Side-chain changes in a minibinder for a Georgenia DUF2384 protein

The target, a DUF2384 domain-containing protein from Georgenia (possibly one domain of it): MAVSERWKALIGPFYTSVDLEWWLGLSEQRIRRRVRAGELLAVRDRSGEAHFPVWQFHPDGRVIEGLSDVWRALGERSAVEKARWMRRSRPDLGGRCPVEALAHAHPADVRTIVAMAAADEVTWAQ

The starting binder, 81 residues long: MSEKEFKKKKYKAYVELQDYALYLRDQRNSPNPDKKEAERKYKELLKYVYDKDLQKDPEFRKYAKRFKKFHEKLLEEIDKK

Predicted structure:
């Protein structure tokens, strides 16, 4: 029940729910609540098992600030599409991908990245 | 040590321990895990786990405790293969 090699290359690596529980100390209930609230992105494999891109967490286990705002700005894009957007290198970020920029951002830079997501979502829907 | 220097040291330790956790998870999922290499990597990381400055931080001690339990648990799973 593993994610595809293509998904691993594009948007991985991933934690499972069990990894989050054992490694980061997050209860299953808290994980489900955060996903439902749009605070944590889950990518589901064909069996329905949830996989969580590792890069949405700081190494200490805290979710990167501003991430949930970006998820909301990307609207009804699929989890894979949202994850790909976060990983794609951008010239307007100096070659960094959005998640790399967010991890080190000032609050003003966070708002800029959220605005970029909203703008791309509008064009994307076309 | 300044607060800035300590935070930098702590962040580096988190990164190194996280990298090992991901490596070990991949070994658990491998049909041919390399237990000897995993143990070697783990031993190298004990310098972070037992760093005198980091051990003074309750948050880091809690994280290091989870790191050790994760290592033990996944090695157990590897041995069952």
């Amino acid at each position: 029940m593993a994610v595809s090699e293509r998904w691993k290359a594009l948007i991985g690596p991933f934690y499972t729910s069990v990894d989050l529980e054992w490694w980061l100390g997050l209860s299953e209930q808290r994980i489900r609540r955060r996903v439902r609230a749009g605070e944590l992105l889950a990518v589901r494999d064909r069996s329905g098992e949830a996989h969580f891109p590792v890069w949405q967490f700081h190494p200490d286990g805290r979710v990167i600030e501003g991430l949930s705002d970006v998820w909301r700005a990307l609207g009804e894009r699929s989890a894979v599409e949202k994850a790909r957007w976060m990983r794609r290198s951008r010239p307007d970020l100096g070659g960094r991908c959005p998640v790399e920029a967010l991890a080190h951002a000032h609050p003003a830079d966070v708002r800029t990245i959220v605005a970029m997501a909203a703008a791309d979502e509008v064009t994307w829907a076309q | 040590m300044s607060e800035k220097e300590f935070k930098k040291k702590k962040y580096k330790a988190y990164v190194e321990l996280q990298d090992y956790a991901l490596y070990l998870r991949d070994q658990r999922n491998s049909p041919n895990p390399d237990k000897k290499e995993a143990e070697r990597k783990y031993k190298e990381l004990l310098k972070y786990v037992y760093d005198k400055d980091l051990q003074k931080d309750p948050e880091f001690r809690k994280y290091a405790k989870r790191f050790k339990k994760f290592h033990e648990k996944l090695l157990e799973e590897i041995d069952k293969k």

The site on the target combined the helical residues V18, D19, W22, W23, L24 and V54 with the loop residues P13, F14, Y15, G25 and F57 to G61. It was rich in aromatic and other nonpolar side chains, with acidic groups at D19 and D60.

All structures and outcomes here are computed predictions, unverified by measurement. Each design made one change to the parent, meaning the best binder up to that point. The first parent was the starting binder, which the model could not place reliably on the target.

Following a change from A to S at position 21, in the first helix, the binder was predicted to bind less tightly than the parent. Serine added a hydroxyl to a small side chain and is less favorable in helices. Neither binder had a dependable placement, so contacts could not explain the result.

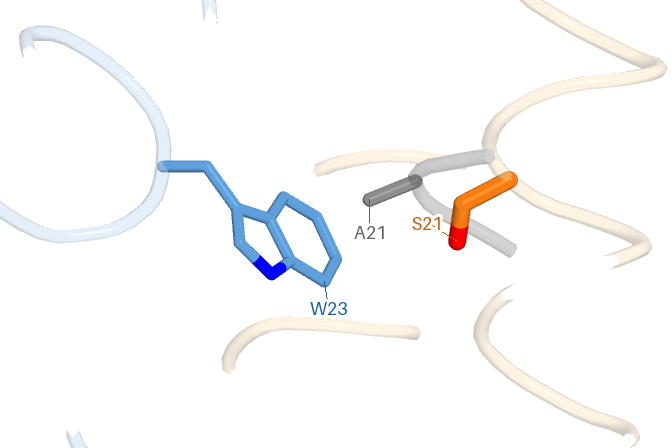
A to S at binder position 21 with target W23, showing the old side chain in gray, the new one in orange and target residues in blue. Only one of the repeated predictions is pictured each time, with dashes for its possible hydrogen bonds; the description keeps to bonds found in a majority of the models.

The model said that Y to L at position 63, in the fourth helix, weakened the interface. Leucine gave up both an aromatic ring and a hydroxyl, but the binding arrangement was uncertain before and after.

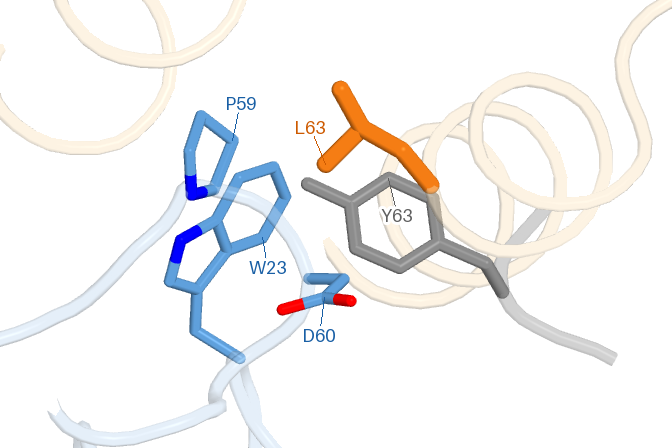
Y to L at binder position 63, with target W23, P59 and D60.

After L to I at position 22, in the first helix, the binder was expected to hold the target more loosely. Isoleucine branches closer to the backbone and generally suits helices less well, a possible cause that could not be checked without a settled complex.

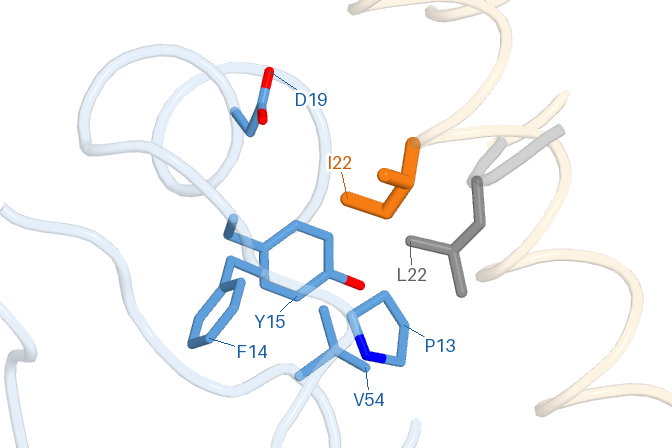
L to I at binder position 22, with target P13, F14, Y15, D19 and V54.

With F to L at position 67, in the fourth helix, predicted binding was weaker than the parent's. The side chain became smaller while staying nonpolar, and the binder still found no clear place on the target.

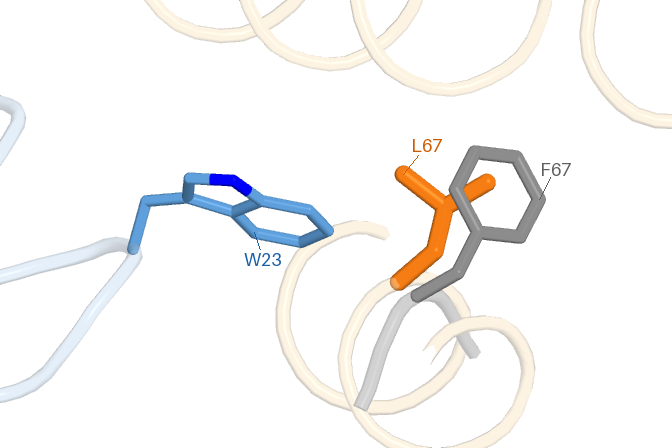
F to L at binder position 67, with target W23 and the old binder overlaid on the new pose.

In the model, V to I at position 15 weakened the interface. This added one carbon to a branched side chain in the first helix, and again there were no trustworthy contacts to compare.

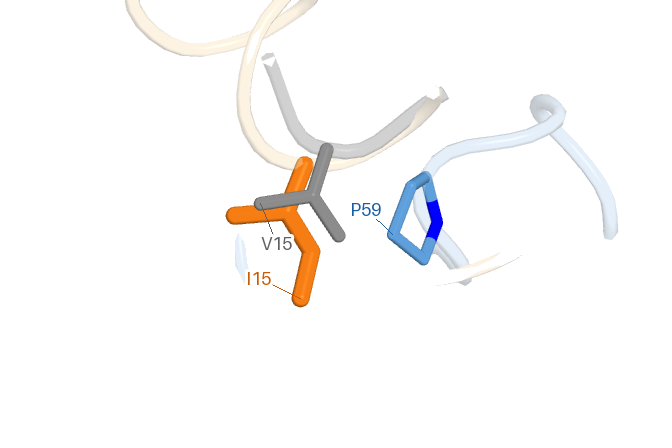
V to I at binder position 15, with target P59.

After Y to F at position 14, also in the first helix, the computed hold on the target was looser. The ring stayed and only the hydroxyl went, but its role could not be read from such uncertain structures. The starting binder remained the parent.

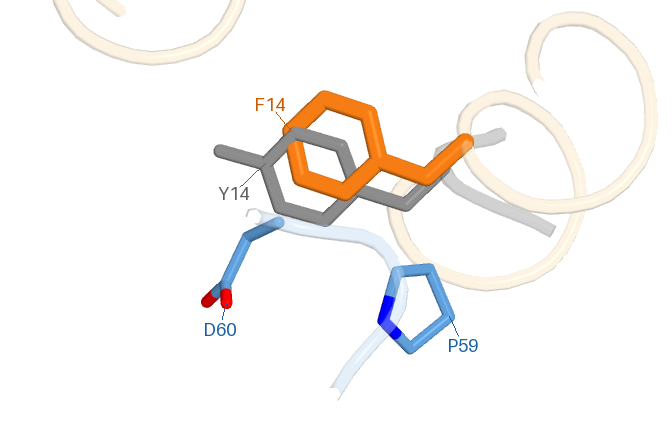
Y to F at binder position 14, with target P59 and D60.

Following K to F at position 73, in the fourth helix, the binder was predicted to bind more tightly. It now settled into a credible position, with the new ring against target V18 and W22. A flat, nonpolar ring probably covered this surface better than a flexible, charged lysine could. This design became the parent.

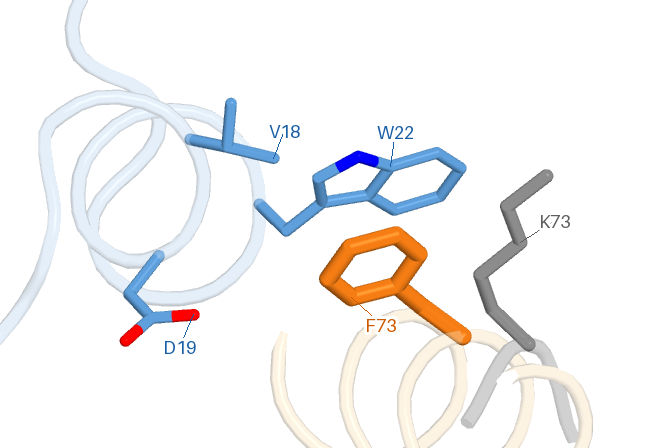
K to F at binder position 73, with target V18, D19 and W22.

The model said that Q to F at position 18, in the first helix, strengthened the interface. Glutamine had touched only target P59, whereas phenylalanine also reached W23, V54 and F57, apparently filling a hydrophobic patch poorly served by an amide. Elsewhere, binder R25 and F70 came against target Y15, and binder E59 no longer sat near the like charge of target D60. The new parent carried both F18 and F73.

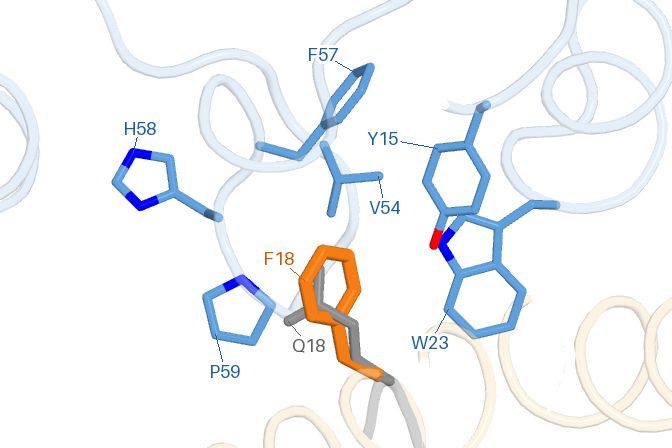
Q to F at binder position 18, with target Y15, W23, V54, F57, H58 and P59.

After V to I at position 15, now made in this parent, the binder was expected to hold on more loosely. Both side chains rested against target P59, so the contacts did not explain the difference. The extra carbon reached no new partner, and valine was kept.

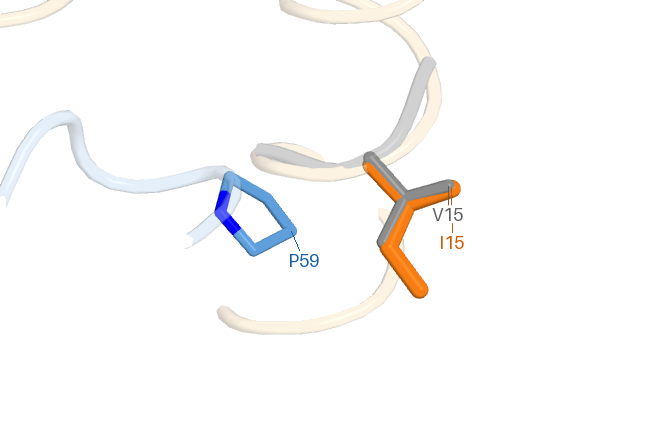
V to I at binder position 15, with target P59.

With F to M at position 70, in the fourth helix, the binder was predicted to bind far less tightly. The phenylalanine had nestled among target Y15, D19, W22 and W23, and with methionine the model could no longer place the binder reliably. A flexible chain was probably a poor substitute for a rigid ring in such aromatic surroundings.

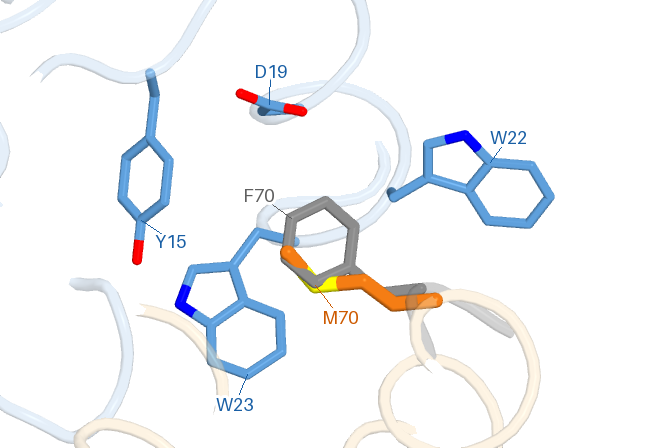
F to M at binder position 70, with target Y15, D19, W22 and W23.

In the model, F to H at position 73 left the interface about as strong as the parent's. Histidine stayed against target W22 but lost V18. This suggested that a ring beside the tryptophan mattered more than the contact with valine, and that some polarity was tolerated. With no clear gain, the parent kept F73.

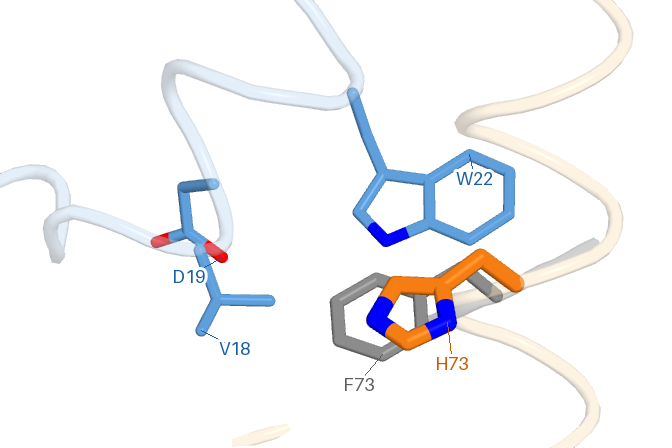
F to H at binder position 73, with target V18, D19 and W22.

After F to M at position 18, the predicted hold on the target was looser. Methionine retained target P59 but lost W23, V54 and F57, and binder F70 lost touch with target Y15. Since glutamine had also reached only P59, the breadth of the ring seemed to matter, beyond simply being nonpolar.

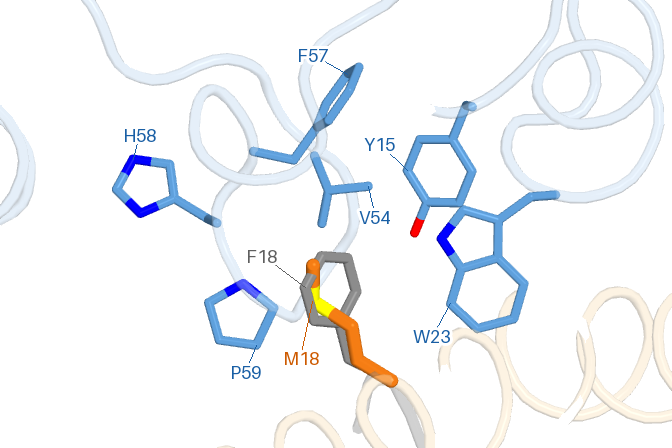
F to M at binder position 18, with target Y15, W23, V54, F57, H58 and P59.

Following R to Y at position 66, in the fourth helix, the binder was expected to bind much less tightly. Arginine had hydrogen bonded to the backbone of target W23 and leaned against L24, whereas the tyrosine design had no dependable placement. A stiff ring probably could not reproduce the reach of arginine's long chain and its hydrogen-donating tip.

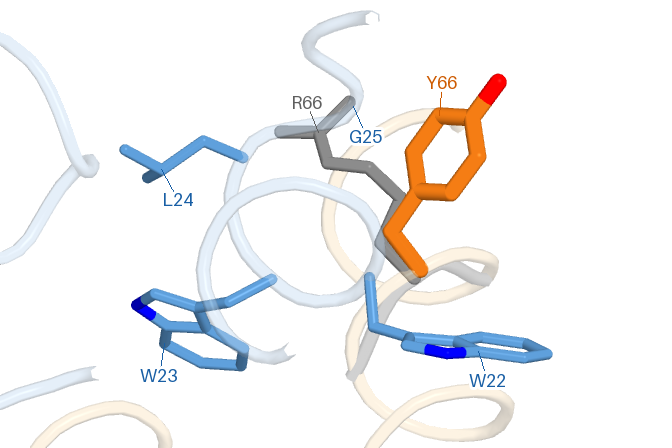
R to Y at binder position 66, overlaid on the parent's pose, with target W22, W23, L24 and G25.

The model said that F to W at position 70 weakened the interface. Tryptophan touched the same target residues, Y15, D19, W22 and W23, so the contacts alone gave no reason. Taken with the methionine result, this suggested a space that favored a ring but fitted the smaller one better.

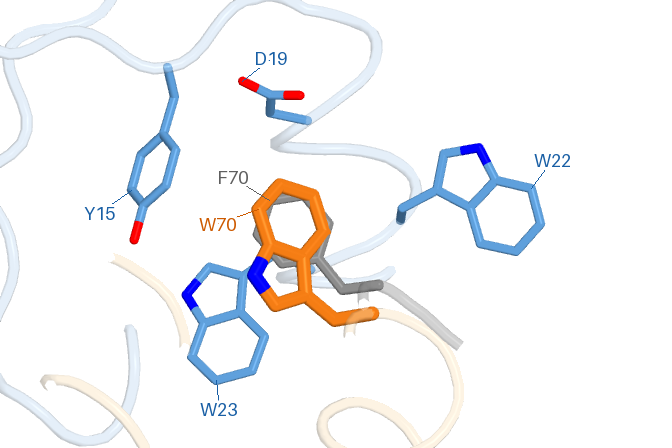
F to W at binder position 70, with target Y15, D19, W22 and W23.

After Y to I at position 14, the computed hold was far looser than the parent's. Tyrosine had lain against target P59 and D60, and with isoleucine the binding arrangement became uncertain. Aromatic rings often sit well on proline, which may have been part of the loss. Phenylalanine had also fared worse in the starting binder, so the hydroxyl may have contributed too.

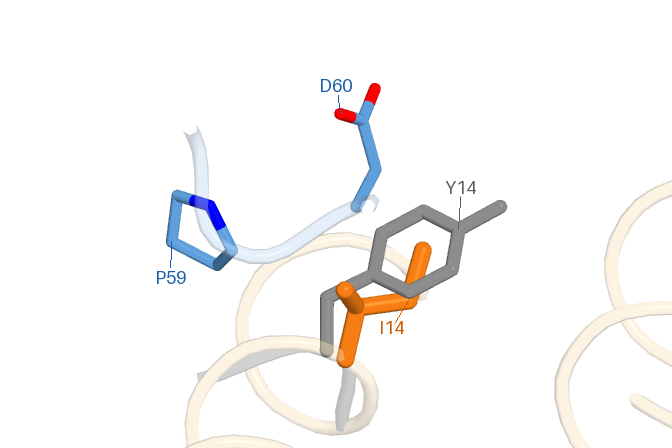
Y to I at binder position 14, overlaid on the parent's pose, with target P59 and D60.

With Y to L at position 63, this time in the parent carrying F18 and F73, predicted binding was much weaker. Tyrosine had contacted target W23 and D60 while hydrogen bonding to the backbone of P59. Leucine could supply neither the flat face nor that bond, a likely reason why the binder lost its clear position.

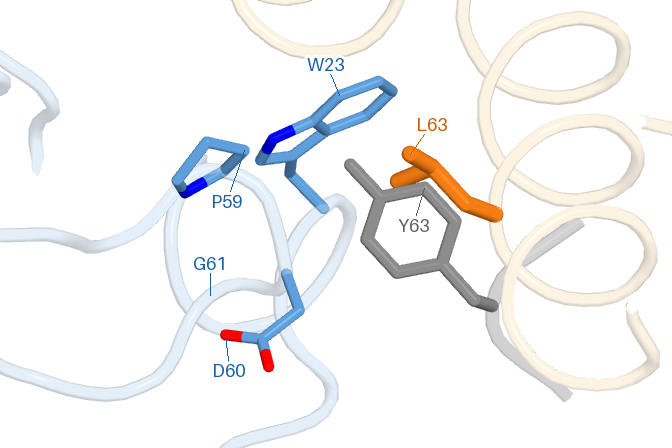
Y to L at binder position 63, with target W23, P59, D60 and G61.

In the model, F to N at position 67 greatly strengthened the interface. Phenylalanine had simply pressed against target W23, whereas asparagine formed a hydrogen bond with it. Binder Y63 also switched from nonpolar contact to a hydrogen bond with W23, and binder R66 came to rest against it. Meanwhile, binder A21 lost contact with W23 and binder F18 with target F57.

Tryptophan's ring carries an NH group, so even this hydrophobic residue can benefit from a polar partner. Leucine had not helped at position 67, although that was in the starting binder, which suggested that the gain came from the amide and the rearrangement around it more than from smaller size alone. This design became the parent.

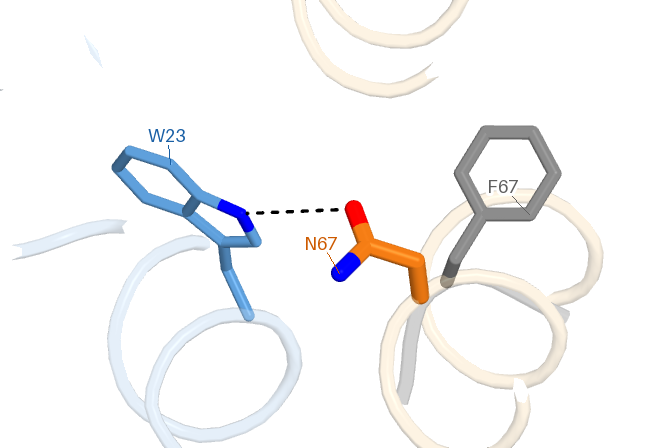
F to N at binder position 67, with target W23.

After L to F at position 74, in the fourth helix, the binder was expected to hold on far more loosely. Leucine had only grazed target D19, and the phenylalanine design could not be placed with any certainty. The ring may have crowded the acidic side chain or disturbed the binder's own packing.

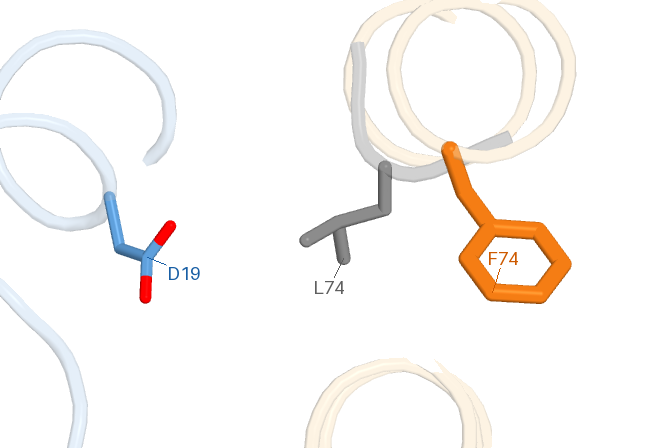
L to F at binder position 74, overlaid on the parent's pose, with target D19.

Following L to W at position 74, the binder was predicted to bind far less tightly than the parent. Leucine's light touch on target D19 again gave way to an unsettled complex. Both aromatic results suggested that a residue making little contact did not necessarily have room to grow.

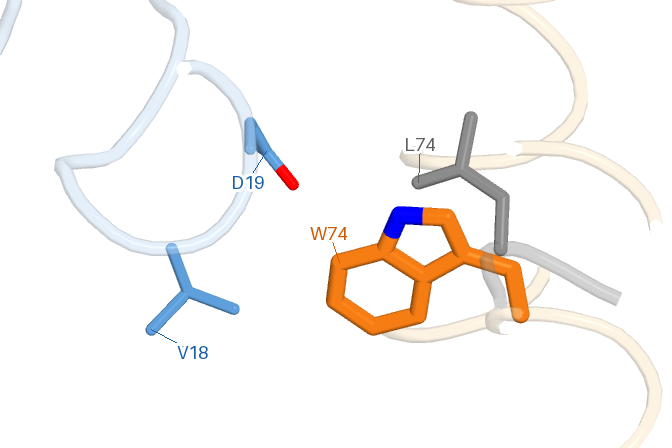
L to W at binder position 74, with target V18 and D19.

The best design overall combined K to F at position 73, Q to F at position 18 and F to N at position 67. It was predicted to bind far better than the starting binder, with a well-defined interface.

Its sequence: MSEKEFKKKKYKAYVELFDYALYLRDQRNSPNPDKKEAERKYKELLKYVYDKDLQKDPEFRKYAKRNKKFHEFLLEEIDKK

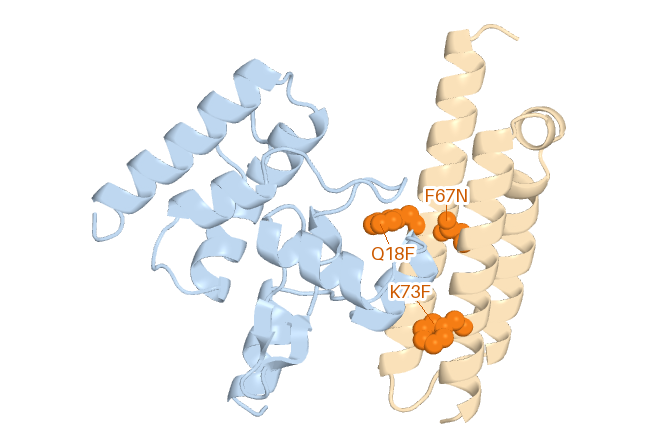
The final complex, with the target in pale blue, the binder in pale orange and side chains that differ from the start as orange spheres.

For this target, the predictions favored well-fitted rings on the nonpolar surfaces and hydrogen bonds around W23. In the binder's first helix, that meant phenylalanine at 18 against target W23, V54 and P59, tyrosine at 14 against P59 and D60, and valine at 15 beside P59. In the fourth helix, it meant phenylalanine at 70 among target Y15, D19, W22 and W23, and a ring at 73 against W22, either phenylalanine or histidine. The favored polar partners were binder N67 for target W23, Y63 for W23 and the P59 backbone, and R66 for the W23 backbone.

Binder L22 also covered target P13 and V54. Other modelled contacts were never tested by a change: binder Y11 on target P59, R25 on P13, Y15 and the F14 backbone, K69 on W22, and a salt bridge from R28 to D19. Binder E77 remained near the like charge of target D19, at an unknown cost.

The predictions argued against swapping the rings at 14, 18, 63 or 70 for nonaromatic chains, adding bulk at 15, 70 or 74, or putting tyrosine at 66. They favored more hydrophobic surface only where it fitted, and at position 67 they preferred a small amide that could hydrogen bond to the target's tryptophan.